# Side-chain substitutions in a minibinder for a uracil-DNA glycosylase-like protein

The target is a bacterial uracil-DNA glycosylase-like domain-containing protein.

Target sequence: MNVVHSFEPIVDEHAHTLILGSMPGVASLAAQQYYAHPRNAFWPIMGALFGAGPELPYEARTERLARSGIAVWDVLKLCTRTGSLDSAIVESSIVANDVANLIAGHPGIDTVLFNGAKAADSYRRYVANAVQQDIECIRLPSTSPAHASLTLEAKTRLWSAALRRERVSGSGE

Starting binder sequence: SFEAIAEEVMGMIRYERDGLASFAVLDLGVELLRERAGPQDRNIVERAEALLREVRREGRRRAAR

Structure prediction before any mutation:
């Protein structure tokens, strides 16, 4: 069993949507990059939506996401896990990130998207009661290659619907 | 296979039951089930449809308060 630690968030002042995973997988930890497994659908989807695809260097991808108003983090700060699967996380070992504090520091965030069930369930368990903003929360199918029930095409449709939702503006632009 | 897809979509719908979410995404989830369903999958699709109707009705009650 290994203790694993998640990364610092990708975020800037433009943030309106926060994408939360649970804990980075083994390939991501080894690379020190979000969603680094070659078969993870995350970056292909971000490529299709924001031009932040696998063909760009990682730092260019994260910069494009941040400028588009997309923040990225994980619910779990640290945990004990045997392998890469969310099902292998030892629940009693969980220390959550202070996601409520991140949200409070970025008042433009009005939406949280969960990359998979474990992220969504962990947010409800460890975070949601501390969040004061009116946040729209949407659970999406995991981009992990281990999540094989949905095709890349189906995942892209669901993620696109969540990420391209019309944003209500008071400015009247 | 189809059961796993359906459980994913119903998991998305069940999550909304406890919060606020875009019903456009959930409607798309059920449409994906309809597109892929064979005749033997009809009961599962009907379960997902019923769950979405219940969650939408609950959302309307919360909004009316």
């Amino acid at each position: 069993m290994n203790v694993v630690h998640s990364f610092e968030p990708i975020v800037d002042e433009h943030a309106h949507t926060l994408i939360l995973g649970s804990m980075p997988g083994v390939a991501s930890l080894a690379a020190q990059q979000y969603y680094a497994h070659p078969r993870n659908a995350f970056w292909p989807i971000m490529g299709a939506l924001f031009g932040a695809g696998p063909e760009l260097p990682y730092e260019a991808r994260t910069e494009r996401l941040a400028r588009s108003g997309i923040a990225v983090w994980d619910v779990l700060k640290l945990c004990t896990r045997t392998g890469s699967l969310d099902s292998a996380i030892v629940e009693s070992s969980i220390v959550a990130n202070d996601v409520a504090n991140l949200i409070a520091g970025h008042p433009g965030i009005d939406t949280v998207l969960f990359n998979g069930a474990k992220a969504a369930d962990s947010y409800r368990r460890y975070v949601a009661n501390a969040v004061q903003q009116d946040i729209e929360c949407i659970r999406l199918p995991s981009t992990s290659p281990a999540h094989a029930s949905l095709t890349l095409e189906a995942k892209t449709r669901l993620w696109s619907a969540a990420l391209r939702r019309e944003r209500v503006s008071g400015s009247g632009e | 296979s189809f059961e796993a897809i359906a459980e994913e979509v119903m998991g998305m719908i069940r999550y909304e039951r406890d919060g606020l979410a875009s019903f456009a995404v959930l409607d798309l989830g059920v449409e994906l089930l309809r597109e892929r369903a064979g005749p033997q999958d009809r009961n599962i699709v009907e379960r997902a449809e019923a769950l979405l109707r219940e969650v939408r009705r609950e959302g309307r009650r919360r909004a009316a308060r």

All structures and outcomes here are computed rather than measured, so treat them as plausible but untested predictions.

## Variant 1: Y15V

Q: With the starting binder as the template, what does Y15V do in its first helix?

A: It brings a large predicted loss of binding. The binder's Tyr15 lies against target Phe114, Ala120, Arg124 and Arg139 and hydrogen-bonds to the Ala120 backbone, whereas valine reaches only Arg139. Lost contacts may contribute, but so may valine's branching next to the backbone, which suits helices poorly. The template keeps tyrosine.

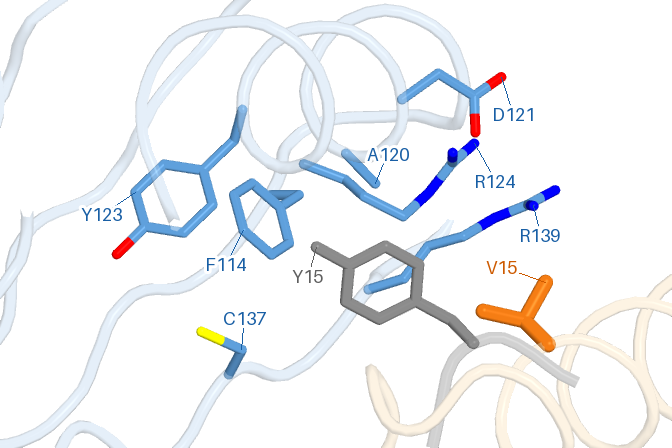
Y15V near target Phe114, Ala120, Arg124 and Arg139, with the old side chain gray, the new one orange and target residues blue. Here and below, any dashes link polar atoms that lie close in one sampled model; the discussion ignores those that don't recur across predictions.

## Variant 2: Y15W

Q: How does Y15W fare at the same position?

A: Predicted binding is about the same, and the template stands. Tryptophan covers the target residues that tyrosine did and adds Cys137, with hydrogen bonds to Asp121 and Arg124 replacing the one to Ala120. Binder Met12, meanwhile, loses touch with target Leu158, so the changes may cancel out.

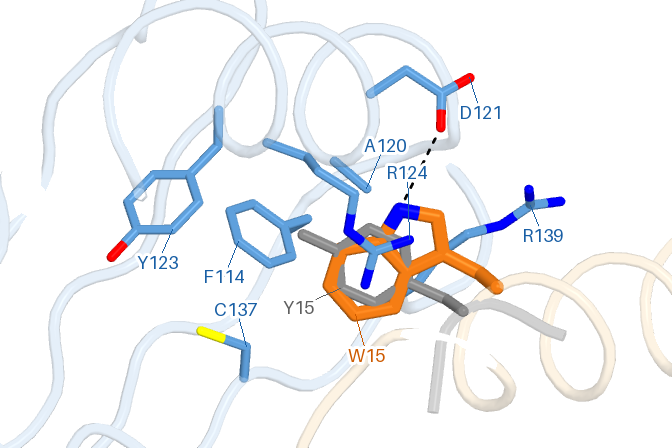
Y15W beside target Phe114, Asp121, Arg124 and Cys137.

## Variant 3: S22A/E35F

Q: What happens with S22A/E35F, in the binder's loop and second helix?

A: The pair is predicted to impair binding greatly and is dropped. Binder Ala22 touches target Ile138 but lacks Ser22's backbone hydrogen bond to target Glu136. Binder Glu35 forms a salt bridge with target Arg157, while phenylalanine finds no lasting partner. The bridge from binder Arg36 to target Glu153 also disappears. Lost charge pairing is a plausible cause, though neither substitution is tested alone.

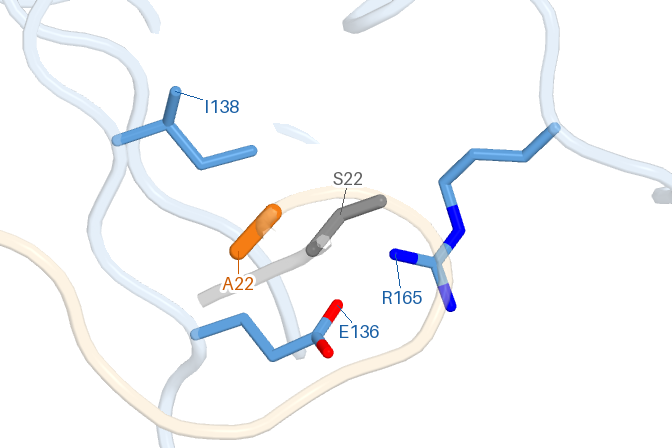
S22A with target Glu136, Ile138 and Arg165.

## Variant 4: L32R

Q: What is the effect of L32R in the second helix?

A: The predicted loss is large, so leucine stays. Binder Leu32 rests against target Arg157 and Leu158. With arginine, the binder cannot be placed reliably on the target, leaving no new contacts to inspect. A long, positively charged side chain probably fits badly beside a leucine and another positive charge.

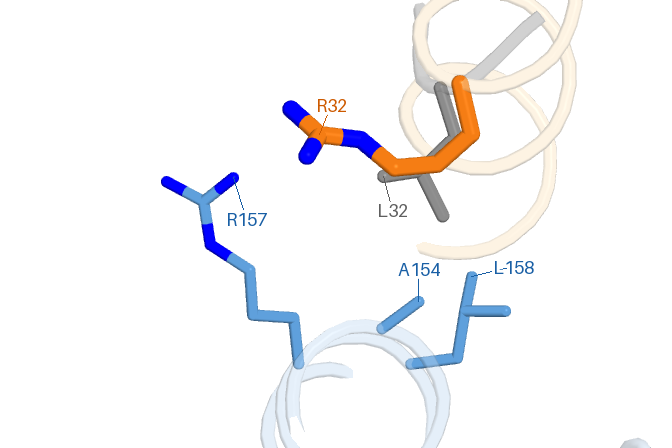
L32R with target Ala154, Arg157 and Leu158.

## Variant 5: I5A

Q: What does I5A do near the start of the first helix?

A: It gives a predicted gain and becomes the template. Binder Ile5 presses on Ser149 and Leu150 in a target loop, which alanine only grazes. Binder Ala4 now meets Ser149, and binder Arg36 loses both its salt bridge to target Glu153 and its unfavorable closeness to target Arg157. A smaller side chain may let the helix settle more comfortably against the loop.

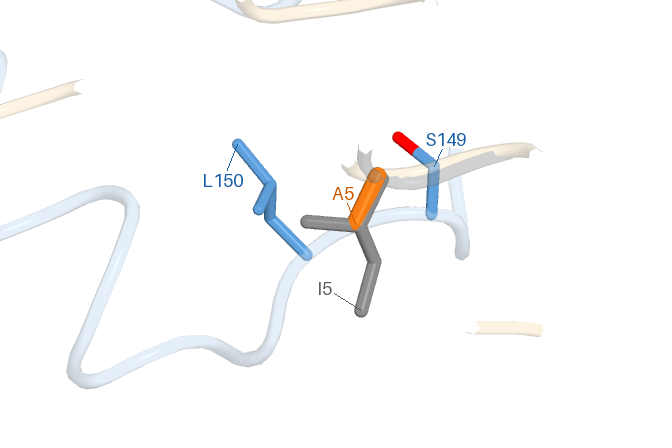
I5A next to target Ser149 and Leu150.

## Variant 6: L28D

Q: How does the second helix respond to L28D?

A: This substitution is predicted to impair binding and is not kept. Binder Leu28 lies against target Arg157 and Leu158, while aspartate only skims these and Ala161. It forms no salt bridge with the arginine, so it probably pays for bringing a charge to a partly nonpolar surface and gets little back.

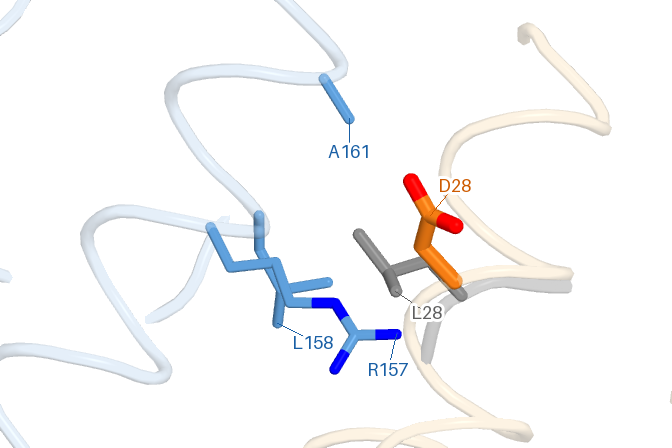
L28D facing target Arg157, Leu158 and Ala161.

## Variant 7: A5Q

Q: Back at binder position 5, what comes of A5Q?

A: The result is a predicted loss, and alanine remains. Glutamine makes fuller contact with target Leu150, as isoleucine did. Both larger residues trail alanine despite their different polarity, which suggests that small size is what counts here.

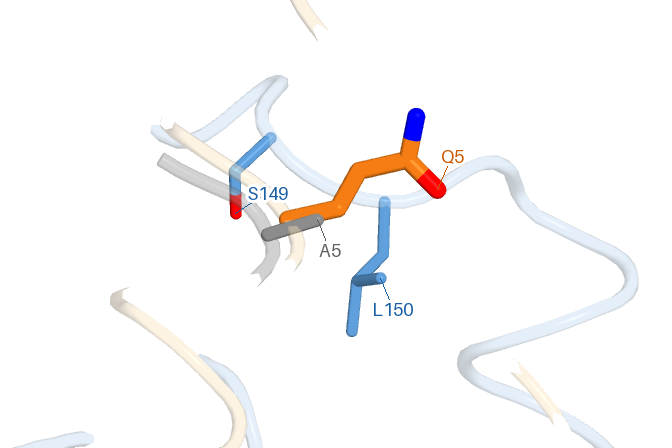
A5Q beside target Ser149 and Leu150.

## Variant 8: M12E

Q: What follows from M12E in the middle of the first helix?

A: Binding is predicted to suffer badly, so the template is unchanged. Binder Met12 nestles among target Arg139, Pro141 and Leu158, but the glutamate variant has no dependable modelled position on the target. Although an arginine is nearby, this site appears to need a nonpolar side chain more than an opposite charge.

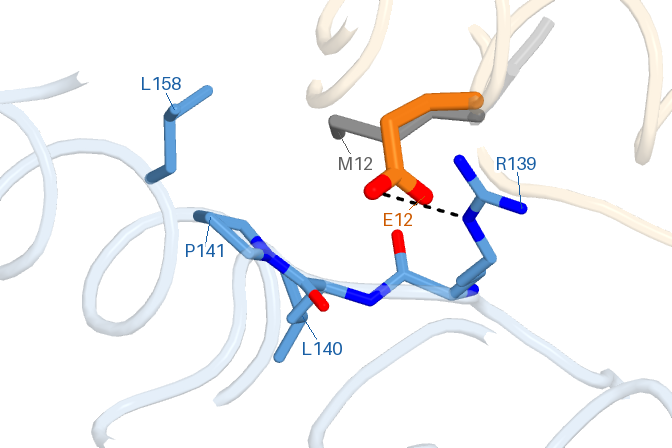
M12E with target Arg139, Leu140, Pro141 and Leu158.

## Variant 9: L28A

Q: How does L28A compare with the template?

A: Predicted binding hardly moves, and leucine is retained. Alanine gives up leucine's packing against target Arg157 and Leu158, merely brushing Leu158 and Ala161. That packing thus seems dispensable, and the loss with L28D more likely reflects aspartate's charge or its poor fit in helices.

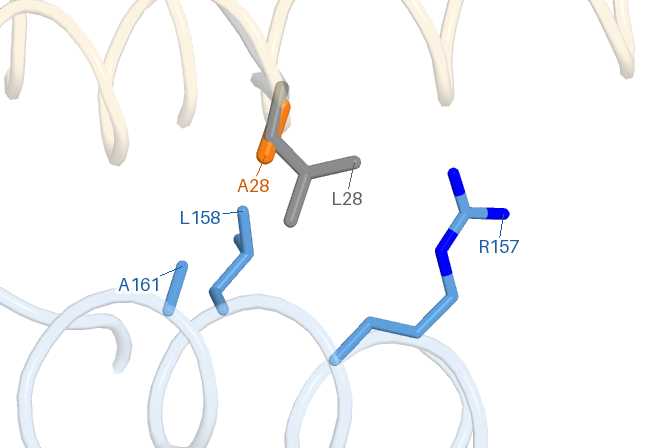
L28A opposite target Arg157, Leu158 and Ala161.

## Variant 10: L20I

Q: What does L20I change in the binder's loop?

A: It is essentially neutral for predicted binding and is not adopted. In this template, binder Leu20 leans on target Ile135 and Glu136. Ile20 instead makes a backbone-to-backbone hydrogen bond with Cys137 in the target's strand. The loop may have more than one comparable way to lie here.

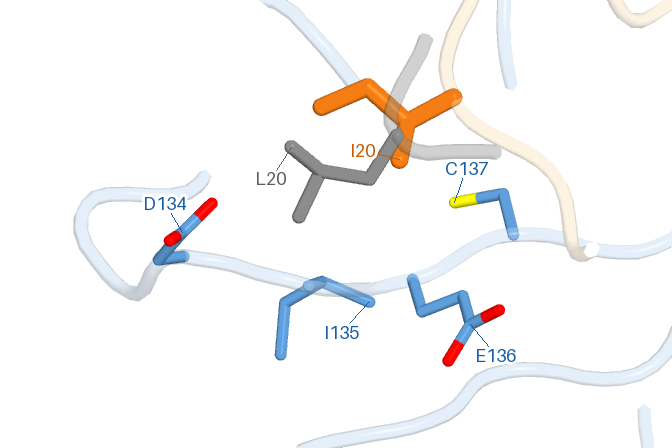
L20I along target Ile135, Glu136 and Cys137.

## Variant 11: N43E/G59A

Q: What is the effect of N43E/G59A in the third helix?

A: Together they are predicted to improve binding, and both enter the template. Neither position holds a steady contact with the target, before or after. The only addition, binder Glu16 against target Ile138, does not clearly explain the gain. Glutamate and alanine favor helices more than asparagine and glycine do, so the fold may be steadier, but their separate shares are unknown.

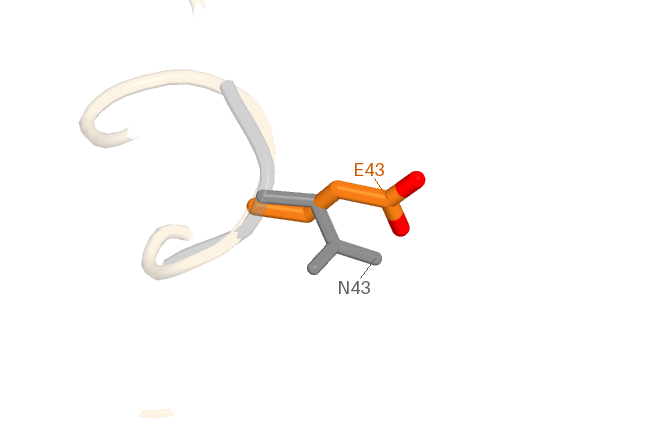
N43E on the binder, with no target residue near enough to draw.

## Variant 12: E16V/L32D

Q: How does E16V/L32D, spanning the first two helices, turn out?

A: There is no clear predicted change, so the template stays. Binder Val16 lacks Glu16's contact with target Ile138. Binder Asp32 trades leucine's packing against target Ala154, Arg157 and Leu158 for a salt bridge to Arg157, and the contacts of binder Tyr15 rearrange. The bridge may offset the lost packing, consistent with arginine faring poorly here, although the paired substitution clouds that reading.

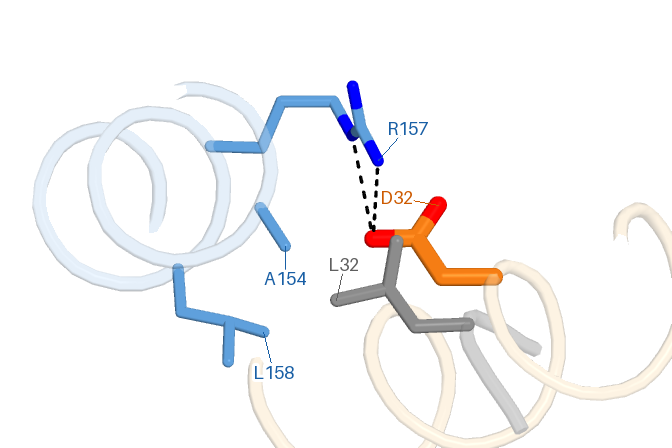
L32D near target Ala154, Arg157 and Leu158.

## Variant 13: G11Y/V25F

Q: What happens when G11Y/V25F adds a ring to each of those helices?

A: A large predicted loss rules the pair out. Binder Gly11 scarcely reaches target Arg139, while tyrosine contacts it and Ala117. Binder Val25 sits among target Ile138, Ala161 and Ala162, while phenylalanine meets Ile138, Leu140 and Leu158. Binder Met12, Tyr15 and Glu16 each lose an interaction, suggesting that the added bulk disturbs the fit. Either ring could be responsible.

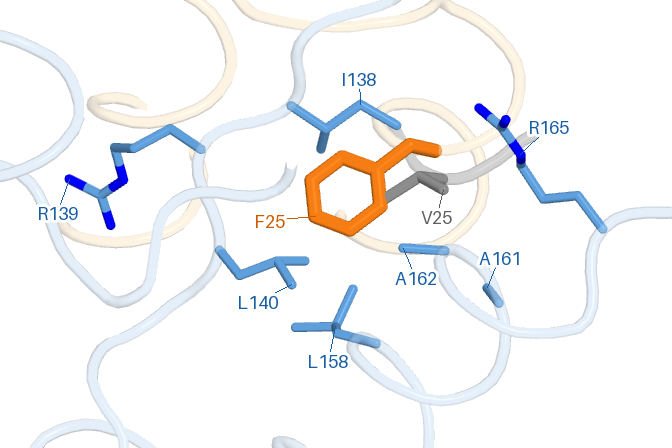
V25F among target Ile138, Leu140, Leu158, Ala161 and Ala162.

## Variant 14: Y15A

Q: Returning to binder position 15, what does Y15A do?

A: It is predicted to improve binding and joins the template. Alanine retains only the contact with target Arg139, giving up tyrosine's hydrogen bonds and its packing against Phe114, Ala120 and Arg124. Other binder residues fill in: Leu20 reaches target Phe114, Asp18 lies against target Arg124, and Met12 meets target Pro141.

Removing the ring may let these neighbors fit better. Valine also touched only Arg139 yet fared far worse than tyrosine, perhaps because it suits a helix less well than alanine, though it was tried on an earlier template.

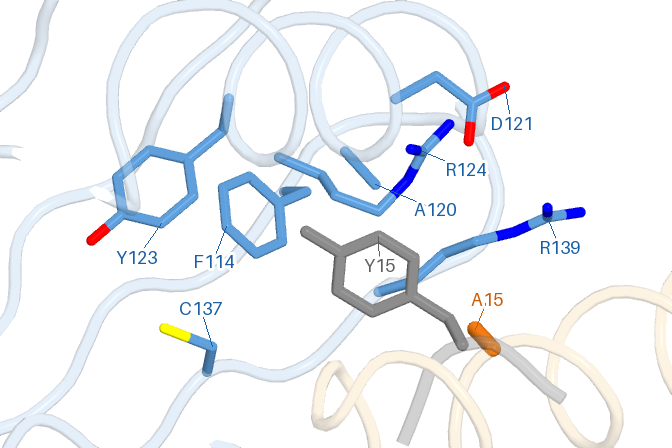
Y15A with target Phe114, Ala120, Arg124 and Arg139.

## Variant 15: A15W

Q: What comes of A15W on this template?

A: It produces a predicted loss, and alanine stays. Tryptophan extends beyond target Arg139 to Phe114, Ala120, Arg124 and Cys137, and hydrogen-bonds to Asp121 and Arg124. However, binder Met12, Asp18 and Leu20 lose their packing with target Leu158, Arg124 and Phe114, respectively. The ring's own contacts seem to be worth less than the arrangement they displace.

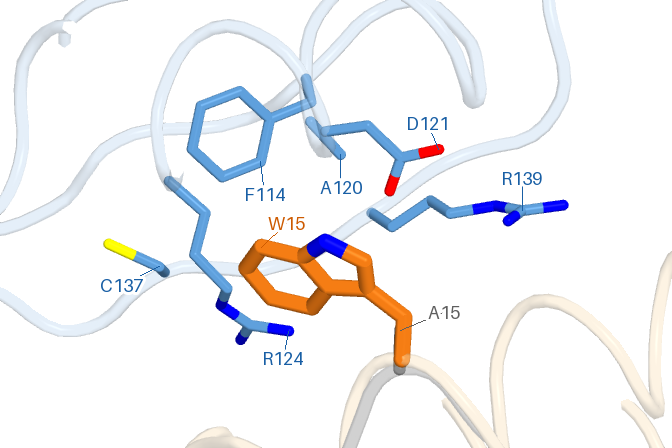
A15W against target Phe114, Asp121, Arg124 and Cys137.

## Variant 16: L28I

Q: How does L28I fare in the second helix?

A: Predicted binding stays level, and the template keeps leucine. Isoleucine holds the contact with target Leu158 but lets go of Arg157. As with alanine, the exact shape of a nonpolar residue here appears to matter little.

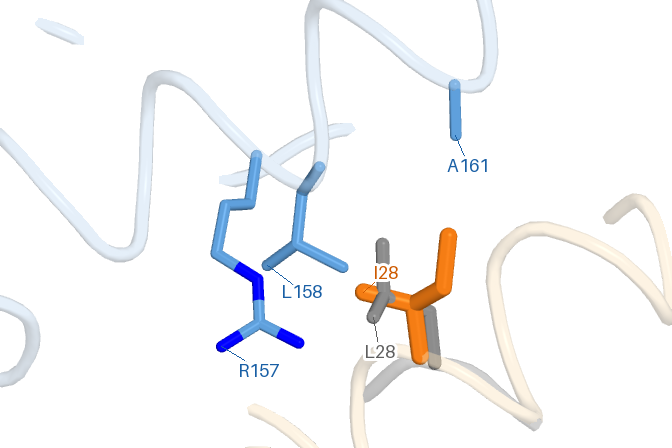
L28I beside target Arg157, Leu158 and Ala161.

## Variant 17: V25A

Q: What does V25A do a turn earlier in that helix?

A: It is predicted to impair binding and is set aside. Binder Val25 fills the space between Ile138 on a target strand and Ala161 and Ala162 on a target helix. Alanine makes only glancing contact with Ile138 and Leu158, probably leaving that nonpolar space underfilled. A new contact between binder Glu8 and target Leu150 apparently does not compensate.

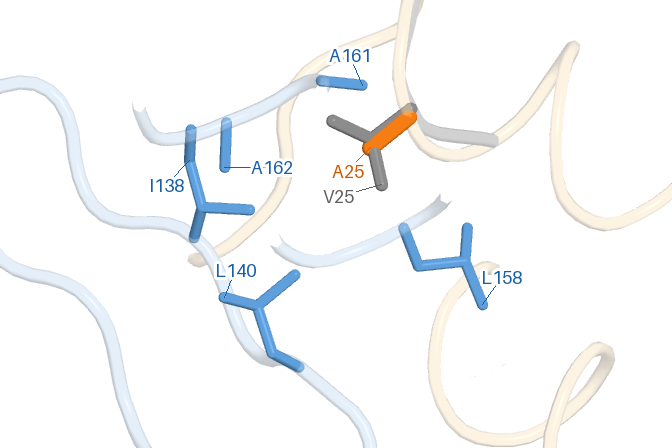
V25A amid target Ile138, Leu158, Ala161 and Ala162.

## Variant 18: L32F

Q: What is the effect of L32F further along the helix?

A: The outcome is a predicted loss, so leucine remains. Phenylalanine keeps the contact with target Ala154 but exchanges Arg157 and Leu158 for Leu150. Binder Glu8 also loses its packing and hydrogen bond with target His147. The ring may be too bulky for leucine's place, with effects reaching the binder's first helix.

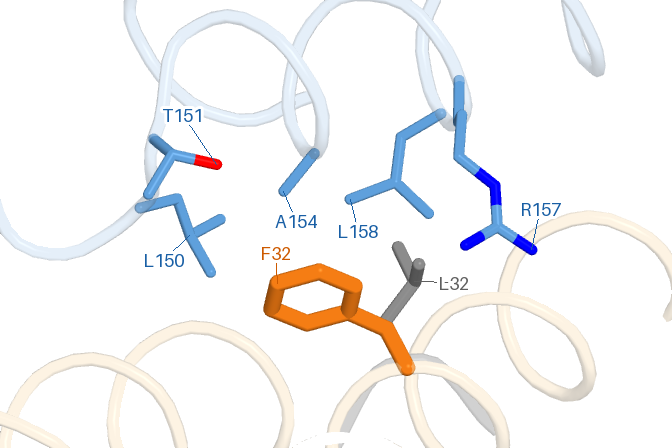
L32F near target Leu150, Ala154, Arg157 and Leu158.

## What this target wants from a binder

The best design is variant 14, which carries I5A/Y15A/N43E/G59A. It shows a large predicted gain over the start, and its interface is modelled with confidence.

Final binder sequence: SFEAAAEEVMGMIRAERDGLASFAVLDLGVELLRERAGPQDREIVERAEALLREVRREARRRAAR

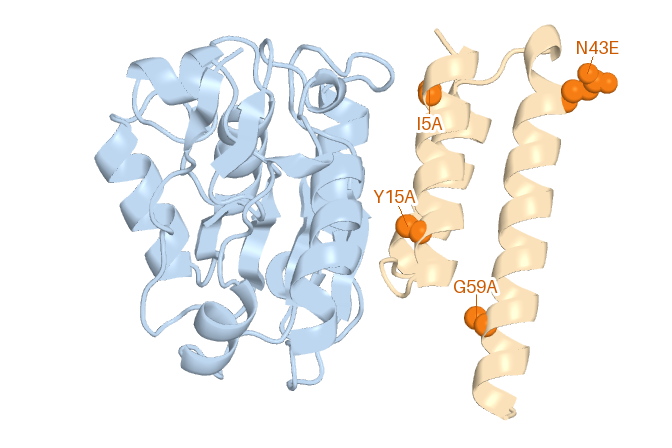
The final complex, with the target pale blue, the binder pale orange and the I5A/Y15A/N43E/G59A side chains as orange spheres.

The predictions favor medium-sized nonpolar side chains at the center of the interface. Binder Met12 lies against target Pro141 and Leu158, binder Val25 between target Ile138, Ala161 and Ala162, and binder Leu32 against target Ala154, Arg157 and Leu158. Aspartate may be an alternative at binder position 32, though it appears only alongside E16V. Position 28 accepts leucine, isoleucine or alanine about equally.

Around this center, binder Glu8, Asp18 and Glu35 form modelled salt bridges with target Arg139, Arg124 and Arg157, respectively, and the backbone of binder Leu20 and Ala21 hydrogen-bonds to the target strand. These look worth preserving, although no variant isolates the value of those bridges.

Alanine is the favored residue among those tried at binder positions 5 and 15, even though larger side chains touch more of the target. Helix-friendly residues at 43 and 59 are favored as a pair. The predictions argue against acidic residues at binder positions 12 and 28, valine at 15, alanine at 25, arginine or phenylalanine at 32, and the combinations S22A/E35F and G11Y/V25F.